Mutating a minibinder against an Antribacter protein

The target was an ADP-ribosylglycohydrolase family protein from Antribacter, or possibly one domain of it.

Target sequence: MKPGRNDIDSLSAGDAGALCCATAIRWGGALGAIAEGFELGSDYNLVDRGVRAALSRHQGGEFQRDVISEGHAASWLLGTILFEKGELATFLTQGIVVADYAMMTARDGDGGSVLKVTLKRAMETARLWPWPVGLVPFSSLAELESKCQEDDLARILSGGTASLVAGADVEAQRFRSIAEARQPPPTGT

Starting binder: SNKEIKNKAREIVKEAVEKFKDEDEIIEEIKKRLKEIGLEKVTEEHAKNLIAMYIEGAKFDKSN

Computed backbone of the complex, before any changes:
Amino acid sequence: MKPGRNDIDSLSAGDAGALCCATAIRWGGALGAIAEGFELGSDYNLVDRGVRAALSRHQGGEFQRDVISEGHAASWLLGTILFEKGELATFLTQGIVVADYAMMTARDGDGGSVLKVTLKRAMETARLWPWPVGLVPFSSLAELESKCQEDDLARILSGGTASLVAGADVEAQRFRSIAEARQPPPTGT
Amino acid sequence: SNKEIKNKAREIVKEAVEKFKDEDEIIEEIKKRLKEIGLEKVTEEHAKNLIAMYIEGAKFDKSN
């Protein structure tokens, strides 16, 4: 049975929070690559650590408040200053909000309300991506993001949160490659 | 420095959210004050994203 909207509504707060974190991890592939291009890669690493600490919490681990707080502070830095970096500003700040929201799901009882907003924002961010994706069979980043959301829901419904990390890491590498390839070739090489 | 800009931006957003209830007024205040500290390219979308981050962070700080 294919997962759908009704399956999202039935998720526990922890499972919904884990999906938020998986979404942030895959977008982190693109955001991390872009941040590295502005010499902000170390700041994005703090965001990534915070997101993964939040995911670990949803998997039954300890509440790593200090790691998440450090990631949140780094997301503020990135969200504040990346707008001065030109044409990528809209994509970066929306993607940073996805990561920031994911970190904040580590508190009790909030993942369900955050998940729908997160999935919508990720789709909107993907639709704003104006460059060719260059990844068969996908014709757009929005099409890829839609598939990723479907796969994540299927993973959590069939195997719980354990399979989300491996899936998110694979997806993050694809998102990274897309971000690295987005620039047009230099004229007159 | 980037640390100073981040701290100033967080305070600007906090104060705007506390002062106004209407989102358009909050956004305008944030845009104005961020430009005053040197962030010349701030847009409505940028301000909305910072508001979003503040709201979730405030909820997180209140919960255990």
């Amino acid at each position: 049975m294919k997962p759908g909207r009704n399956d999202i509504d039935s998720l526990s707060a922890g499972d919904a929070g884990a999906l938020c974190c998986a979404t942030a991890i895959r977008w982190g592939g693109a955001l991390g690559a872009i941040a590295e291009g502005f010499e902000l890669g170390s700041d994005y690493n703090l965001v990534d650590r915070g997101v993964r600490a939040a995911l670990s919490r949803h998997q039954g681990g300890e509440f790593q408040r200090d790691v998440i707080s450090e990631g949140h502070a780094a997301s503020w830095l990135l969200g504040t200053i990346l707008f001065e970096k030109g044409e990528l500003a809209t994509f970066l700040t929306q993607g940073i909000v996805v990561a920031d929201y994911a970190m904040m799901t580590a508190r009790d009882g909030d993942g369900g309300s955050v998940l729908k907003v997160t999935l919508k924002r990720a789709m909107e961010t993907a639709r704003l991506w104006p460059w060719p994706v260059g990844l068969v069979p996908f014709s757009s980043l929005a099409e890829l993001e839609s598939k990723c959301q479907e796969d994540d829901l299927a993973r959590i419904l069939s195997g719980g949160t354990a399979s989300l990390v491996a899936g998110a890491d694979v997806e993050a590498q694809r998102f990274r490659s897309i971000a690295e390839a987005r620039q047009p070739p230099p004229t007159g090489t | 420095s980037n640390k100073e800009i981040k701290n100033k931006a967080r305070e600007i957003v906090k104060e705007a959210v506390e002062k106004f209830k209407d989102e358009d007024e909050i956004i305008e205040e944030i845009k104005k004050r961020l430009k005053e500290i040197g962030l010349e390219k701030v847009t409505e979308e940028h301000a909305k994203n910072l508001i979003a981050m503040y709201i979730e962070g405030a909820k997180f700080d209140k919960s255990n």

All structures and binding effects here were computed, not measured, and may be mistaken.

1. We began with p.His46Tyr, in the binder's third helix. His46 had hydrogen-bonded to the backbone of target Gly79 and Thr80 and packed against Thr80 and Phe83. The variant underperformed the starting design, our baseline, in silico and could not be placed reliably. The longer tyrosine probably could not reproduce the histidine's hydrogen bonds.

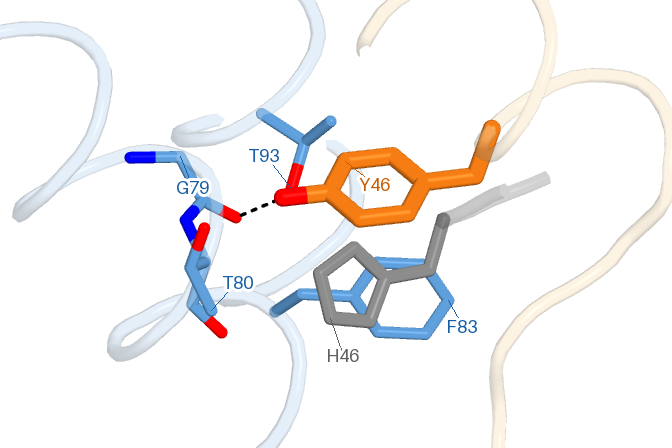
Binder p.His46Tyr near target Gly79, Thr80 and Phe83, with the old side chain gray, the new one orange and target residues blue. Here and below, any dashes link polar atoms that lie close in one sampled model; the description keeps to bonds found in a majority of the models.

2. Next came p.Leu50Phe with p.Met53Asn, in the same helix. Leu50 had rested on target Trp76, while Met53 had spanned Ser75, Trp76, Ile96, Val97 and Asp100. The pair was computed to be unfavorable, and its position on the target was uncertain. A short, polar asparagine may suit this largely hydrophobic patch poorly, or the phenylalanine may have crowded it.

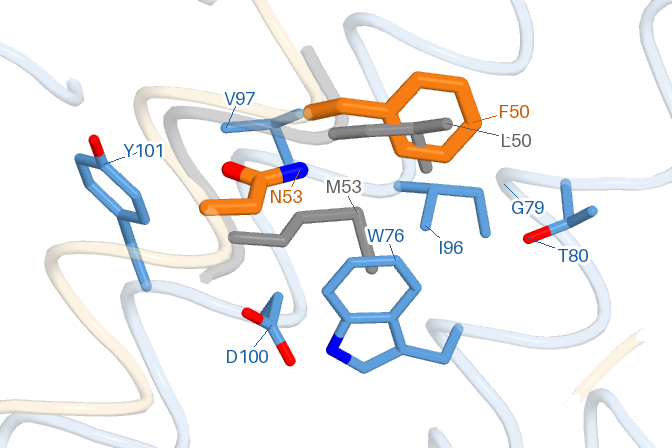
Binder p.Leu50Phe and p.Met53Asn, laid onto the earlier design's pose, near target Trp76, Ile96 and Val97.

3. In the first helix, p.Lys6Met replaced a lysine that lay against target Trp76 and Leu77. This variant was predicted to bind more weakly, with no dependable binding mode. Removing the charge while keeping a long side chain was apparently no help.

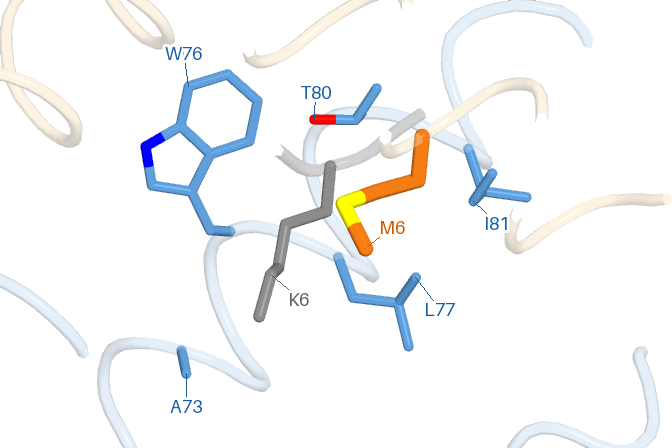
Binder p.Lys6Met beside target Trp76 and Leu77.

4. Near the binder's amino terminus, p.Asn2Trp put a large ring where asparagine had touched target Leu77. The result was inferior by the score. No trustworthy complex emerged, so poor accommodation of the ring was only a guess.

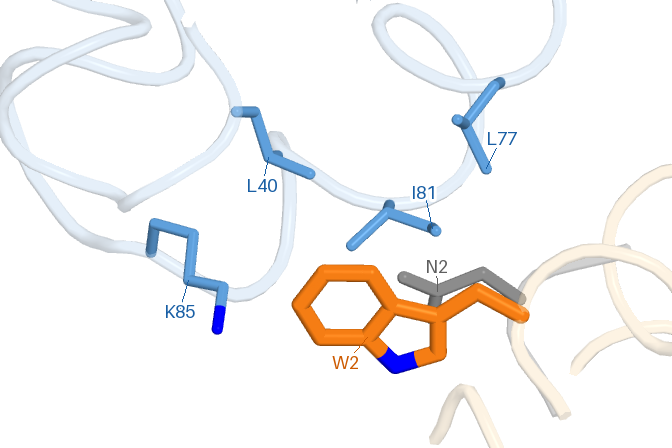
Binder p.Asn2Trp near target Leu40, Leu77 and Ile81.

5. Back in the third helix, p.Glu56Gln neutralized a residue packed against target Tyr101 and Met104. It outperformed the starting design in silico and became the baseline. Glutamine kept the same partners, so the benefit may have come from removing a negative charge beside these largely nonpolar side chains and near the target's Asp100.

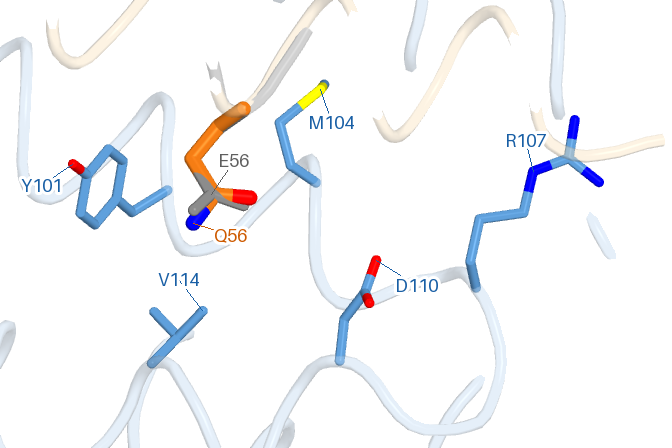
Binder p.Glu56Gln with target Tyr101, Met104 and Arg107.

6. At the same position, p.Gln56Ile exchanged the amide lying on target Tyr101 and Met104 for a branched hydrocarbon. Predicted binding was essentially unchanged, and Gln56 stayed. Isoleucine also reached target Asp100, but binder Ala52 lost target Tyr101 and binder Phe60 lost target Phe63. Being uncharged seemed to matter more here than being hydrophobic.

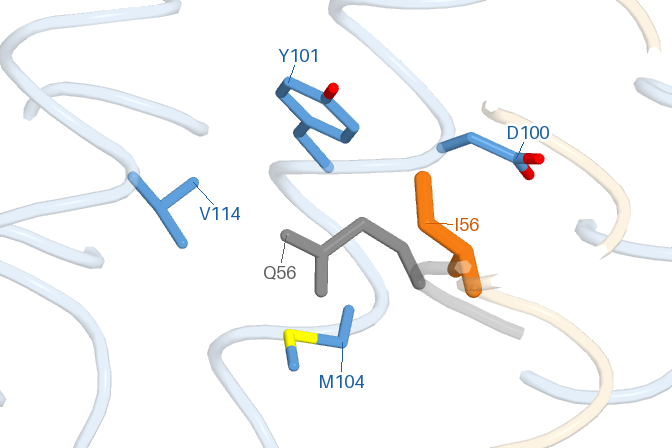
Binder p.Gln56Ile with target Asp100, Tyr101 and Met104.

7. The mutation p.Ala9Met lengthened a first-helix residue that only grazed target Trp76 and Thr80. The variant was predicted to bind far more weakly and had no reliable placement. The alanine's light contact may have reflected a tight space where the helices met.

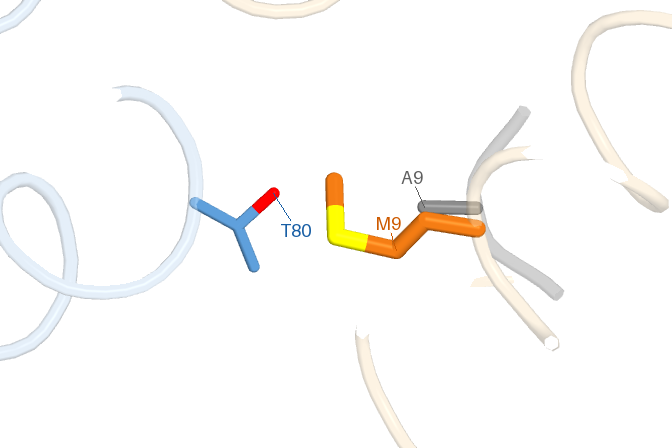
Binder p.Ala9Met next to target Thr80.

8. We then came to p.Ala52Ile with p.Asp61Glu, both in the third helix. Ala52 had touched target Tyr101, whereas Asp61 had no lasting partner on the target. This combination was superior by the score, and both mutations were carried forward. Ile52 remained on Tyr101, and Glu61 still made no consistent contact. Elsewhere, the binder's Lys6 backbone gained a hydrogen bond to target Trp76, and binder Tyr54 packed against that ring. Fuller coverage of Tyr101 by isoleucine was a plausible cause, but neither mutation was tested alone.

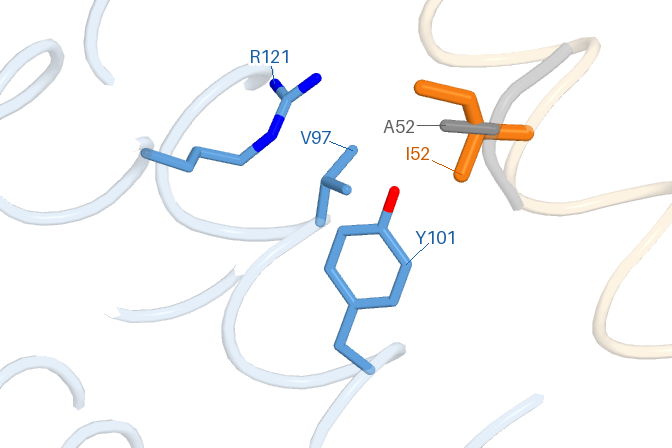
Binder p.Ala52Ile among target Val97, Tyr101 and Arg121.

9. With p.Ala9Ile, a branched side chain replaced the alanine that skimmed target Trp76 and Thr80. This was computed to be strongly unfavorable, and the complex could not be modelled with confidence. Together with the methionine result, it suggested little room at position 9, whatever the shape.

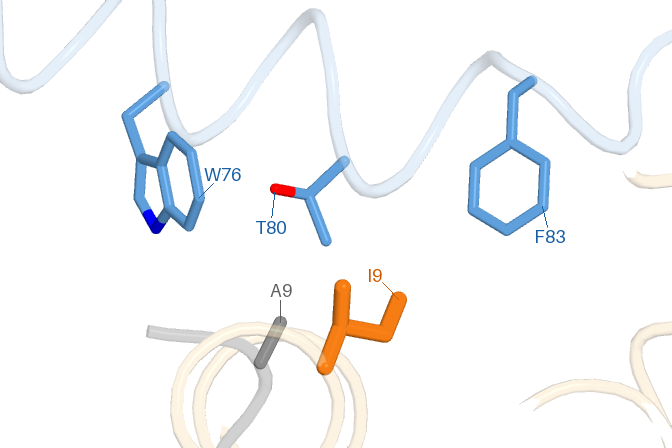
Binder p.Ala9Ile near target Trp76, Thr80 and Phe83.

10. One residue along, p.Arg10Leu removed an arginine that packed on target Trp76. The variant underperformed in silico and was dropped. Leucine still touched Trp76, while binder Lys41 gained a hydrogen bond to the backbone of target Glu84 and binder Lys59 lost target Arg107. Arginine's flat, charged end may suit an aromatic ring better, although the contacts did not settle this.

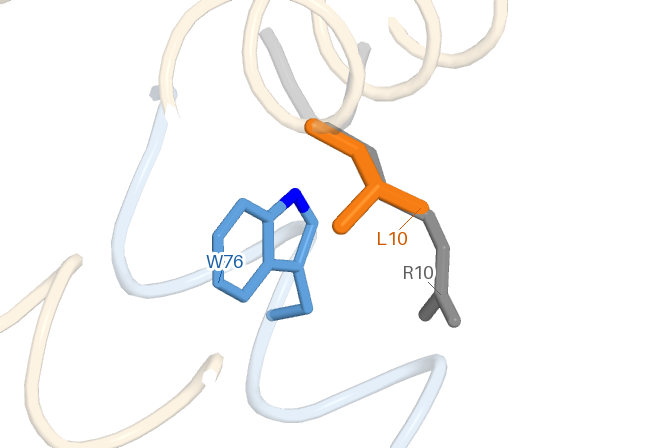
Binder p.Arg10Leu against target Trp76.

11. The mutation p.Lys6Ala shortened the lysine that lay on target Trp76 and Leu77 and hydrogen-bonded to Trp76 through its backbone. This variant was predicted to bind much more tightly and became the baseline. Alanine kept the hydrogen bond and the Leu77 contact but no longer packed on Trp76. Binder Lys41 and Thr43 replaced Val42 against target Phe83, binder His46 gained a hydrogen bond to the target's Gly79 backbone, and binder Phe60 left target Met104. Since methionine had not helped, small size probably mattered, perhaps letting the binder settle more comfortably.

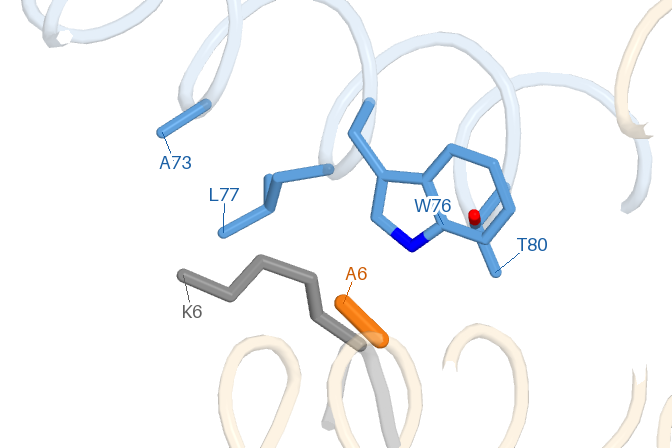
Binder p.Lys6Ala facing target Ala73, Trp76, Leu77 and Thr80.

12. Next, p.Leu39Asn in a binder loop was paired with p.Glu45Ser in the third helix. Leu39 had packed on target Glu84, and Glu45 had hydrogen-bonded to target Gln94. The score hardly moved, so the baseline stood. Asn39 lay on target Phe83 instead, and Ser45 only brushed Gln94. Binder Val42 replaced Lys41 against Phe83, and binder Phe60 regained target Met104. This region appeared able to trade contacts at little net cost.

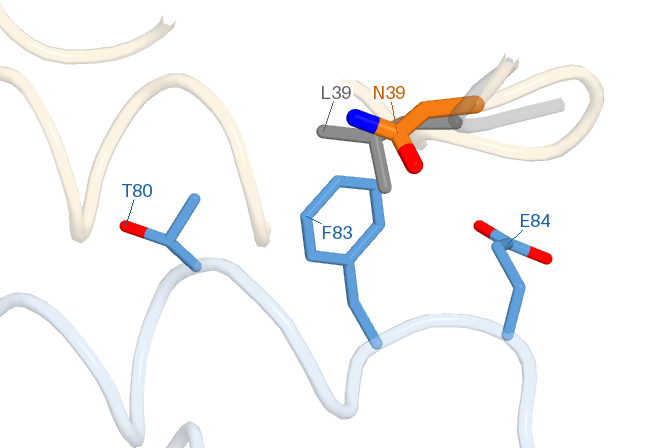
Binder p.Leu39Asn near target Thr80, Phe83 and Glu84.

13. On its own, p.Glu45Asp shortened the acid that hydrogen-bonded to target Gln94. It performed about as well as the baseline in silico and was not kept. Aspartate made no stable target contact, while binder Phe60 again picked up target Met104. As with serine, losing the Gln94 bond seemed to cost little.

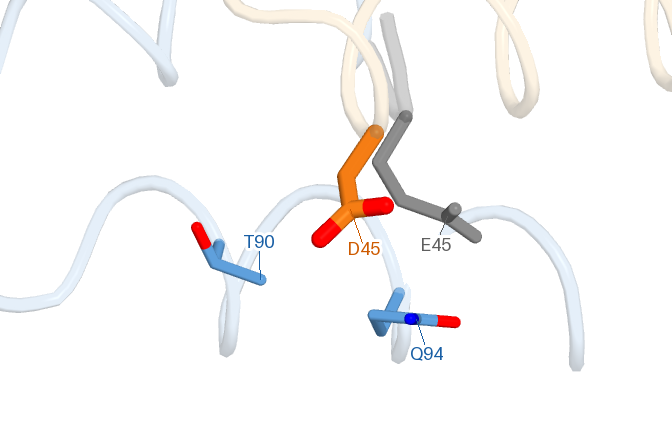
Binder p.Glu45Asp near target Thr90 and Gln94.

14. Another variant combined p.Ile5Gln in the first helix with p.Lys41Ser in the loop. Ile5 had scarcely reached target Thr80 and Ile81. Lys41 had packed on target Phe83 and Glu84, bonding to the latter through its own backbone. The pair was computed to be roughly neutral, leaving the baseline in place. Gln5 stayed marginal, while Ser41 kept its hold on Glu84 and added a side-chain hydrogen bond. Binder Val42 gained Phe83, but positions 41 and 43 lost it, and binder His46 lost its bond to target Gly79. Gains and losses may have cancelled.

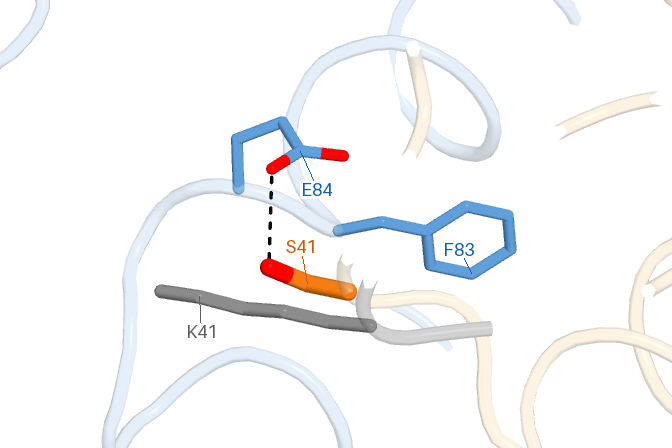
Binder p.Lys41Ser beside target Phe83 and Glu84.

15. The mutations p.Ala6Leu and p.Tyr54Leu placed leucines in the first and third helices. Ala6 had touched target Leu77 and made the backbone hydrogen bond to Trp76, on which Tyr54 packed. The variant was markedly inferior by the score. Leu6 touched Trp76, Leu77 and Thr80 but lost the hydrogen bond, and Leu54 stayed on Trp76. Binder Asn2 and Met53 lost target Ile81 and Val97, respectively, while binder Phe60 gained target Met104. Renewed bulk at position 6 would fit the earlier results, but losing the tyrosine could also have contributed.

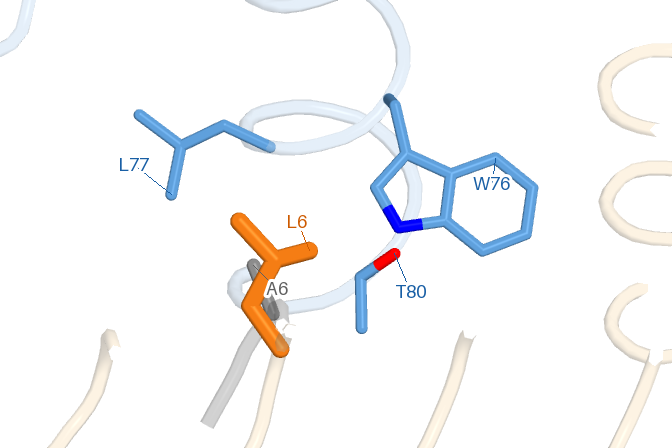
Binder p.Ala6Leu against target Trp76, Leu77 and Thr80.

The best design overall was variant 11, carrying p.Lys6Ala, p.Ala52Ile, p.Glu56Gln and p.Asp61Glu. It far outperformed the start in silico, and its interface was modelled with confidence.

Final binder: SNKEIANKAREIVKEAVEKFKDEDEIIEEIKKRLKEIGLEKVTEEHAKNLIIMYIQGAKFEKSN

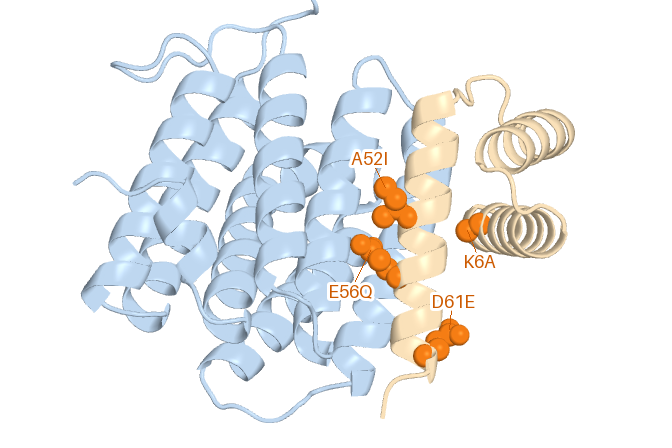
The final complex, with the target pale blue, the binder pale orange and the side chains that differ from the start as orange spheres.

What, then, did this target want? The predictions favored a binder that surrounded target Trp76 with Arg10, Val13, Leu50, Met53 and Tyr54, while keeping small alanines at positions 6 and 9. They favored histidine at binder position 46, bonded to the target's Gly79 backbone and resting on Phe83. Beside target Tyr101 they preferred an uncharged residue at 56 and, less certainly, isoleucine at 52. Binder Phe60, never mutated, covered target Phe63, Arg65, Ile68, Ser69 and Arg107.

Binder positions 5, 39, 41 and 45 appeared tolerant, though mostly tested in pairs. The changes to avoid, by these predictions, were bulk at 6 or 9, tryptophan at 2, leucine at 10, tyrosine at 46, an acid at 56, and phenylalanine at 50 combined with asparagine at 53.